Changing a minibinder for an Acinetobacter DUF4476 protein

The starting design is a 67-residue minibinder whose three helices sit against a mostly helical surface of the target, a DUF4476 domain-containing protein from Acinetobacter. Every structure and binding outcome described here is a computed prediction, not a measurement.

Target, possibly one domain of the full protein: MLAVGLGISMNCFADSDQDFESKYFEVMDDANLAQIKKYQFSEKHKNSTLSEADKVEEKMLDCLALKTELSFYQLVNNNPDAYVQYMKKQGLDFSYNAEKFKNGIYEVDQKLKSSGCTN

Starting design: DARKRFEKALKERIKIIEELEKRLEELEAAEDEEDEEERKKEIKEVKDALKFFKGYFPELIAYYLAQ

Backbone model:
Amino acid sequence: MLAVGLGISMNCFADSDQDFESKYFEVMDDANLAQIKKYQFSEKHKNSTLSEADKVEEKMLDCLALKTELSFYQLVNNNPDAYVQYMKKQGLDFSYNAEKFKNGIYEVDQKLKSSGCTN
Amino acid sequence: DARKRFEKALKERIKIIEELEKRLEELEAAEDEEDEEERKKEIKEVKDALKFFKGYFPELIAYYLAQ
């Protein structure tokens, strides 16, 4: 058996609870870093006028934050039982709301389109 | 390895949230502010930032519920 992680596969579908947790950490790590970079950029420039290069960077950071947010919503929307089990494992007592994640996907897709974000 | 990077980034995000919540408390507790409109604008900006940072992360939700 050869477990080679060289594939370019889109991984919004998990094959098991452990596979879901691995994808969850990766998606959350990416989303969290994107959000932190966006915050740091905003703080650095909050009292200044953006140059044209700064405007390009701002758009890139905004698009990255949207793309990583979409990946999170897609992961949960495609693996609802695994998400619920993971939350219970963390000791969280909550009601799963599928509409939240479906609406999140729709809203982020609209923002990506209106912002001119390309993949 | 990705787990370790995630935990570090999560802690950093929590610190930012704590800074914003402290700033919000200071703004809402402000007494005798000459420019009430500027104070209200800053309050809104901080609340919007808090919504931004608090979204999507169940671990953050668990953290704040445990406080």
């Amino acid at each position: 058996m050869l477990a080679v992680g060289l594939g370019i596969s889109m991984n919004c579908f998990a094959d098991s609870d452990q596979d879901f947790e691995s994808k969850y950490f990766e998606v959350m790590d990416d989303a969290n870093l994107a959000q932190i970079k966006k915050y740091q950029f905003s703080e650095k420039h909050k009292n200044s006028t953006l140059s044209e290069a700064d405007k390009v960077e701002e758009k890139m950071l905004d698009c990255l934050a949207l793309k990583t947010e979409l990946s999170f919503y897609q992961l949960v929307n495609n693996n609802p039982d695994a998400y619920v089990q993971y939350m219970k494992k963390q000791g969280l007592d909550f009601s799963y709301n599928a509409e939240k994640f479906k609406n999140g996907i729709y809203e982020v897709d609209q923002k990506l389109k209106s912002s001119g974000c390309t993949n | 390895d990705a787990r370790k990077r995630f935990e570090k980034a999560l802690k950093e995000r929590i610190k930012i949230i704590e800074e914003l919540e402290k700033r919000l408390e200071e703004l809402e507790a402000a007494e005798d502010e000459e420019d009430e409109e500027e104070r209200k604008k800053e309050i809104k900006e901080v609340k919007d930032a808090l919504k931004f940072f608090k979204g999507y992360f169940p671990e953050l939700i668990a953290y704040y519920l445990a406080q």

The binder's first helix runs along a target helix, with binder F6 on target F25 and M28 near one end and binder I16 on target Y39 farther along. The second helix and the loop after it lie alongside, and the third helix reaches target Y24, M87 and L92. Each variant is made from the best design so far, the incumbent, and compared with it. Changed residues always belong to the binder, and the residues they touch belong to the target.

Let's talk about Y56→K + F57→N + E59→D. In the loop, Y56 rests on target E69 and Y73, and F57 on M28 and A31, while E59 in the third helix hydrogen-bonds to Y24. The combination is predicted to hurt binding. The variant cannot be placed reliably on the target. Losing two aromatic rings may cost too much packing, but the three changes cannot be judged separately.

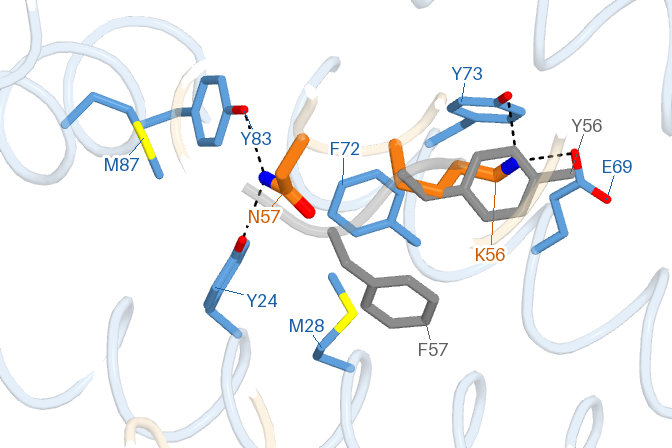
Y56→K and F57→N near target M28, E69 and Y73, with old side chains in gray, new ones in orange and target residues in blue. Here and below, any dashes link polar atoms that lie close in one sampled model; the discussion ignores those that don't recur across predictions.

Next comes A9→H + L10→V + F52→L. In the first helix, A9 touches target N32 and L33, and L10 grazes N32. In the second, F52 lies against Q35 and K38. If these changes are introduced, the predicted verdict is a large improvement, so all three are carried forward. H9 keeps a backbone hydrogen bond to N32 and adds a hydrogen bond to D29, while V10 and L52 make little contact. Elsewhere, binder E12 gains a hydrogen bond to target Q40. Histidine's polar reach is a plausible contributor, though it is not tested alone.

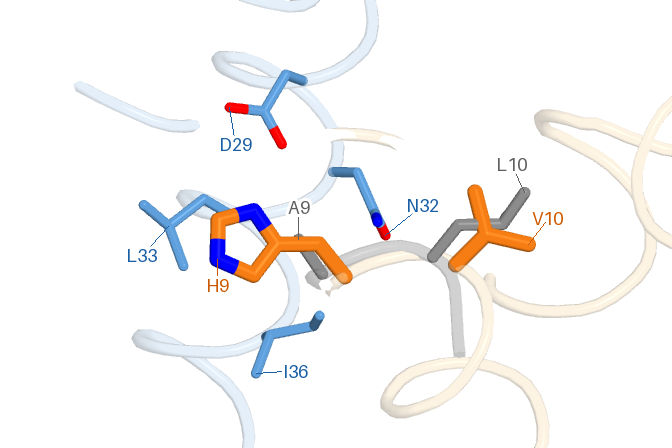
A9→H and L10→V beside target D29, N32, L33 and I36.

R5→Y replaces a first-helix arginine that forms a salt bridge with target D29. Set against the incumbent, its predicted binding is far inferior. Tyrosine only brushes D29, and the likely cost is the positive charge that paired with this acidic side chain.

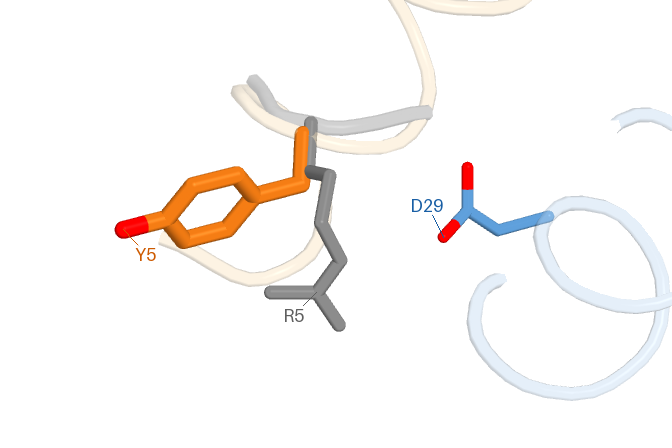
R5→Y beside target D29.

R5→H + R13→W alters the same arginine along with R13, which hydrogen-bonds to target N32 and Q35 from farther along the helix. What this variant does to modelled binding is reduce it sharply. No dependable pose emerges. Histidine is mostly uncharged and tryptophan is bulky, so probably neither can reproduce arginine's polar contacts.

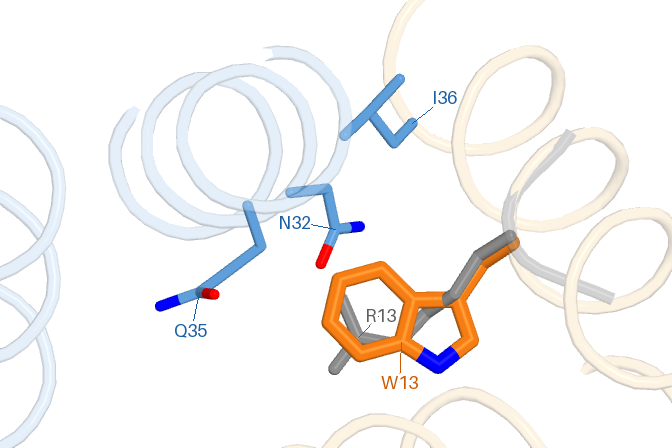
R13→W beside target N32, Q35 and I36.

F6→N, at the first-helix ring lying across target F25, M28 and D29: a far worse binder in prediction. Its placement becomes uncertain. A small polar amide is presumably a poor substitute for a ring against phenylalanine and methionine.

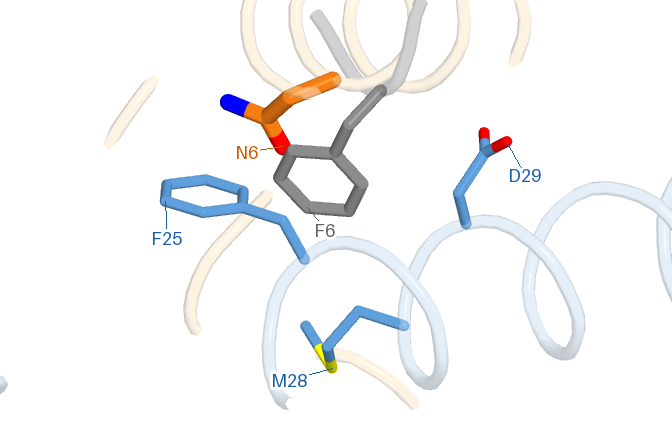
F6→N laid onto the incumbent's pose, with target F25, M28 and D29.

Let's talk about R13→A, which changes only the arginine bonded to target N32 and Q35. It is predicted to hurt binding greatly. Alanine scarcely reaches N32 and I36, and binder F53 loses its contact with target Y39. The long arginine, donating hydrogen bonds to the two target amides, appears to steady the surrounding interface as well.

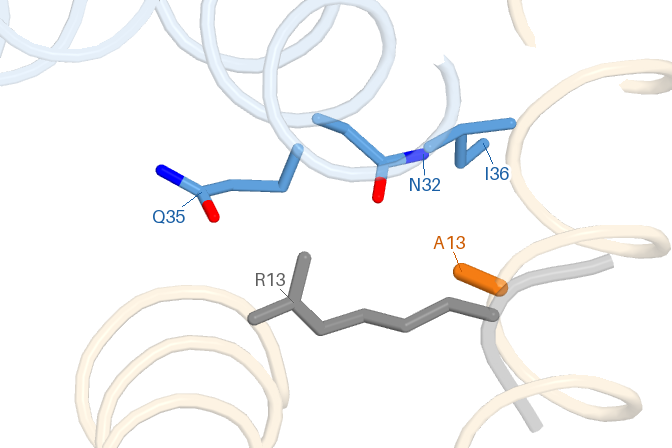
R13→A beside target N32, Q35 and I36.

In R3→I + E12→F + F57→N, the original R3 leans on target F25, E12 touches I36 and bonds to Q40, and F57 covers M28 and N32. If these changes are made, the computed verdict is severe impairment. There is no trustworthy pose, so contacts cannot show whether the first helix or the loop is responsible.

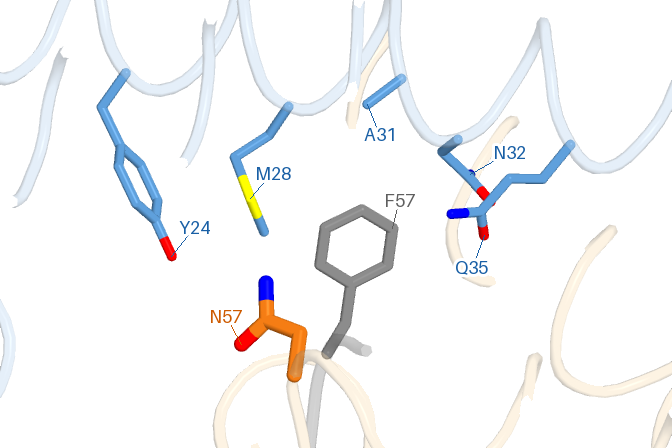
F57→N laid onto the incumbent's pose, near target M28, A31 and N32.

R13→P + Y56→N replaces the partner of target N32 and Q35, together with the loop tyrosine on Q35, E69 and Y73. Against the incumbent, its expected binding is far inferior. The pose is unresolved. Proline lacks arginine's hydrogen-bond donors and may also distort the helix, although the loop change could contribute.

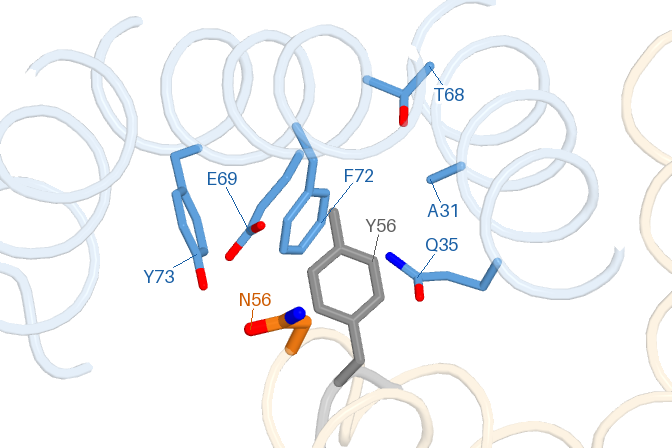
Y56→N near target Q35, E69, F72 and Y73.

F6→I + F57→Y changes two rings that share target M28, with F6 also touching F25 and D29, and F57 touching N32. What the pair does to predicted binding is reduce it. I6 keeps only F25 and Y57 only M28, while binder R23 comes near the similarly charged target K46. Thinner packing is a reasonable explanation.

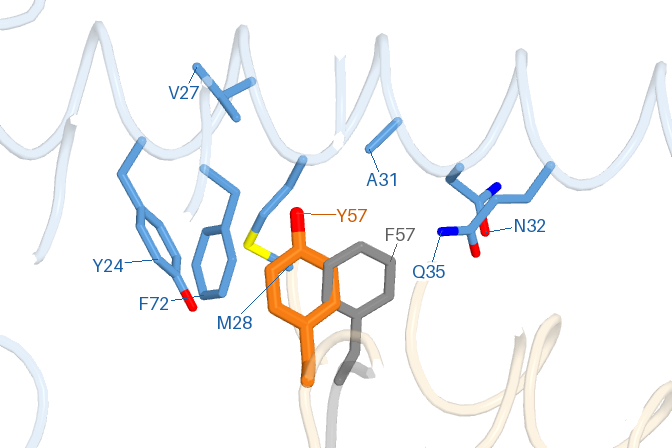
F57→Y near target Y24, M28, N32 and F72.

R3→L + E12→Q + L52→F, where R3 meets target F25, E12 meets I36 and Q40, and L52 grazes Q35: a far worse predicted binder. The pose shifts. L3 has no stable partner, Q12 bonds to N32, and F52 lands on E69 and Y73. Binder R13 also loses its bond to target Q35, so the damage may come from the overall displacement.

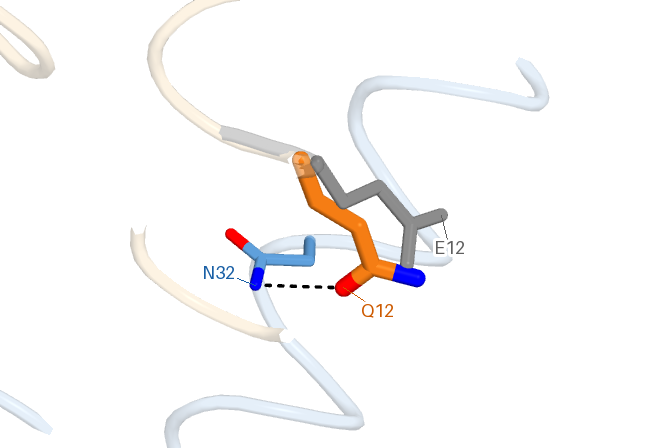
E12→Q beside target N32, with the old binder laid onto the new pose.

Let's talk about F53→M + Y56→F + E59→F. F53 in the second helix touches target Q35, I36 and Y39, and Y56 touches Q35, E69 and Y73. E59 bonds to Y83 and lies against M87 and L92. Predicted binding is about the same, and the incumbent stays. M53 retains Q35 and Y39, F56 meets A31, E69 and F72, and F59 hardly engages the target. These positions seem fairly tolerant, though gains and losses could be cancelling.

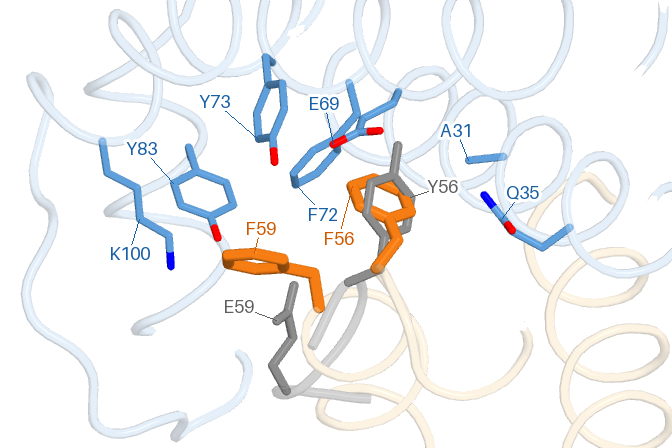
Y56→F and E59→F near target A31, E69, F72 and Y83.

F57→N on its own changes the loop ring resting on target M28 and N32. If it is introduced, the predicted verdict is impairment. Asparagine still touches M28 and gains a hydrogen bond to Y24, but binder L60 loses its contact with M28. The new bond apparently does not repay the lost nonpolar packing.

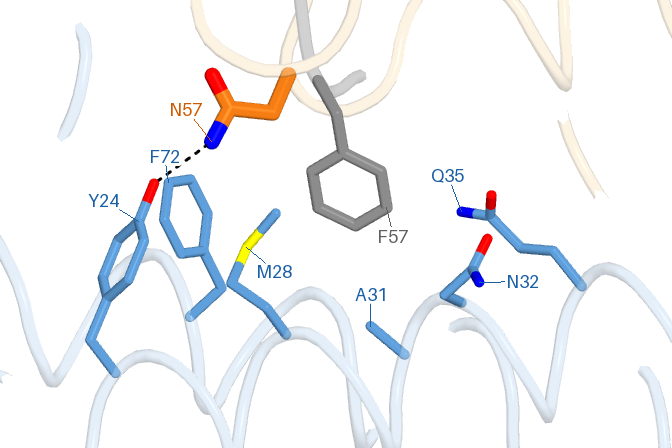
F57→N near target Y24, M28, A31 and N32.

R13→A + E59→A replaces the residues that hydrogen-bond to target N32 and Q35 and to Y83, respectively. Compared with the incumbent, its modelled binding is far inferior. Both alanines make only glancing contact, and binder E12 leaves target I36 and Q40. Because R13→A is already very costly alone, this says little about E59.

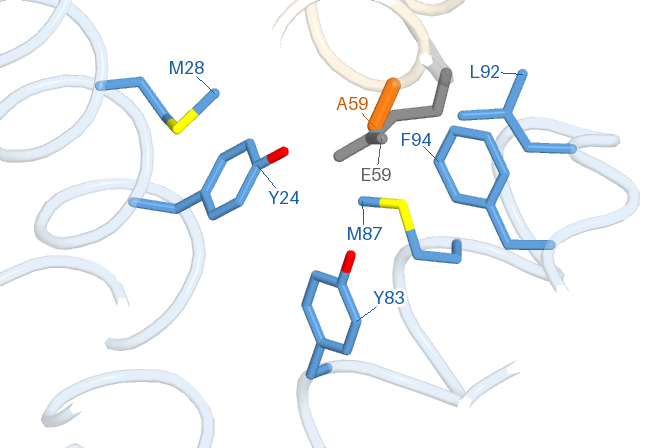
E59→A near target Y24, Y83, M87 and L92.

R13→M + L60→I changes the partner of target N32 and Q35 again, along with a third-helix leucine on M28. What this does to expected binding is reduce it greatly. No reliable placement is found. Methionine is long but cannot donate hydrogen bonds, which fits a need for arginine's polar tip, though L60→I may share the blame.

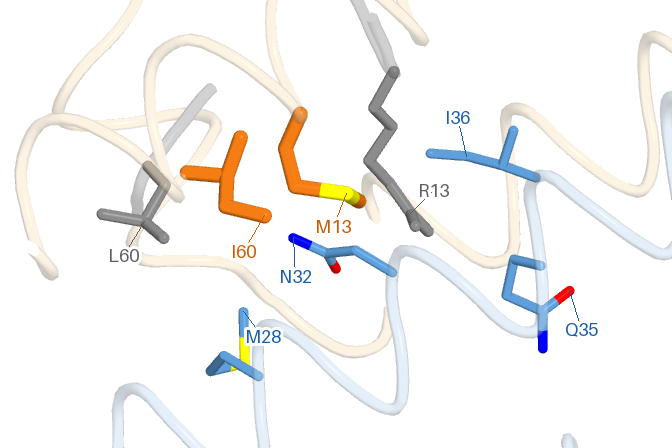
R13→M and L60→I with target M28, N32, Q35 and I36.

I16→M, where the first helix presses against target I36 and Y39: a worse binder by prediction. Methionine keeps both neighbours, but binder E12 loses its bond to target Q40 and binder L60 leaves target M28. The stiffer, branched isoleucine may seat the binder more precisely.

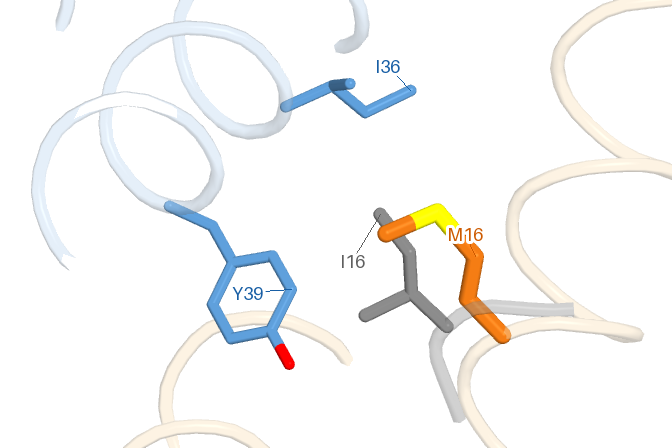
I16→M beside target I36 and Y39.

Let's talk about L20→Y + E59→V. L20 in the first helix touches target Y39, while E59 bonds to Y83 and rests on M87 and L92. The pair is predicted to hurt binding badly. With the pose uncertain, crowding near Y39 and loss of the Y83 bond are only possibilities.

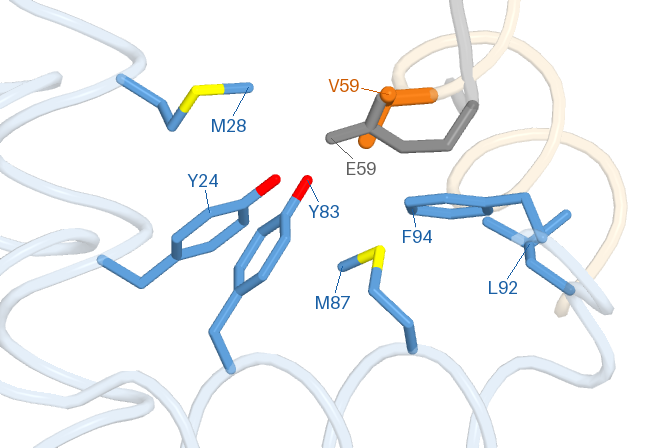
E59→V laid onto the incumbent's pose, near target Y83, M87 and L92.

L52→F + A66→S changes a leucine that just reaches target Q35 and a third-helix alanine with no lasting target contact. If both are introduced, the computed verdict is improvement, and this becomes the incumbent. F52 settles against Q35, S66 still has no steady partner, and binder A2 gains contact with target E26. Fuller packing on Q35 may help, but the changes are not separated, and earlier combinations won without F52 and lost with it.

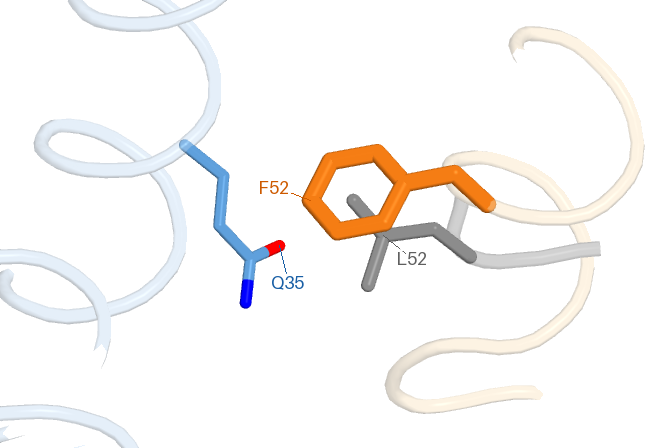
L52→F beside target Q35.

E12→H replaces the first-helix glutamate that touches target I36 and bonds to Q40. Set against the new incumbent, its predicted binding is inferior. Histidine keeps I36 but loses the hydrogen bond. That may explain the decline, although the variant containing F53→M lost the same bond at no net cost.

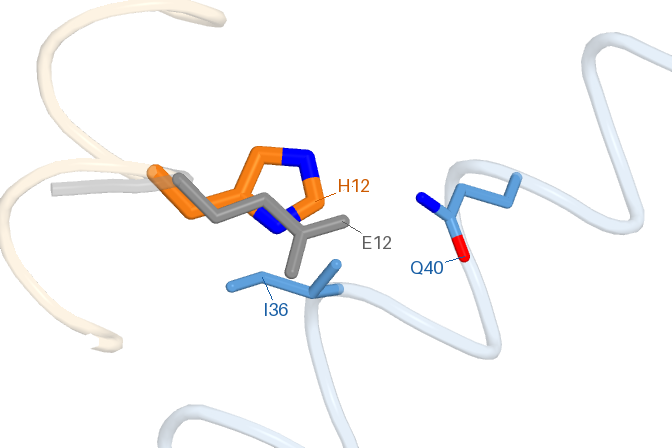
E12→H beside target I36 and Q40.

Y56→K changes only the loop tyrosine, which now lies on target A31, Q35 and E69. What it does to predicted binding is improve it greatly, and it is kept. Lysine forms a salt bridge with E69, and binder F57 spreads onto target Q35, E69 and Y73. The likely benefit is a matched charge plus room for the neighbouring ring. The first variant also carried Y56→K, but in the starting design and with F57 and E59 replaced, which shows how a losing combination can conceal a useful change.

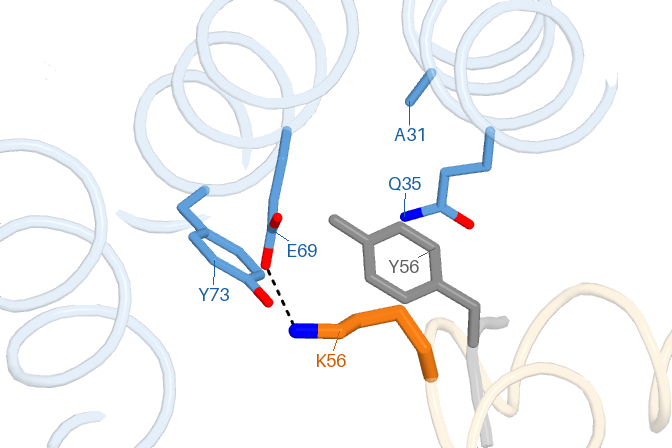
Y56→K beside target A31, Q35, E69 and Y73.

This variant is the best overall, with a confidently modelled interface and far better predicted binding than the start. It carries A9→H + L10→V + Y56→K + A66→S, position 52 having returned to phenylalanine.

Final design: DARKRFEKHVKERIKIIEELEKRLEELEAAEDEEDEEERKKEIKEVKDALKFFKGKFPELIAYYLSQ

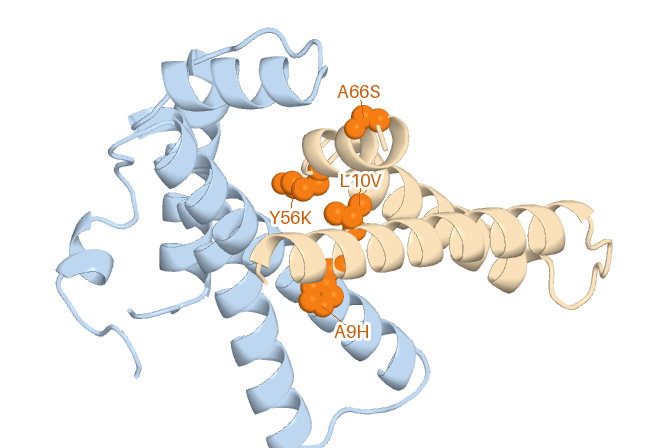
The final complex, with the target in pale blue, the binder in pale orange and side chains that differ from the start as orange spheres.

Against this target, the predictions favor positive side chains facing two acidic residues: binder R5 at target D29 and binder K56 at target E69. They also favor arginine at binder position 13, hydrogen-bonding to target N32 and Q35. For packing, they favor phenylalanine at binder position 6 on target F25 and M28, phenylalanine at 57 spanning target M28 and Y73, and isoleucine at 16 on target I36 and Y39. Glutamate is preferred to histidine at binder position 12. Binder H9, F52 and E59 also take part, the last bonding to target Y83 and K100 in the final model, but their individual worth is untested.

The predictions argue against removing the arginine at binder position 5 or 13, and against trading the ring at 6 or 57 for a small polar side chain, even one that gains a hydrogen bond.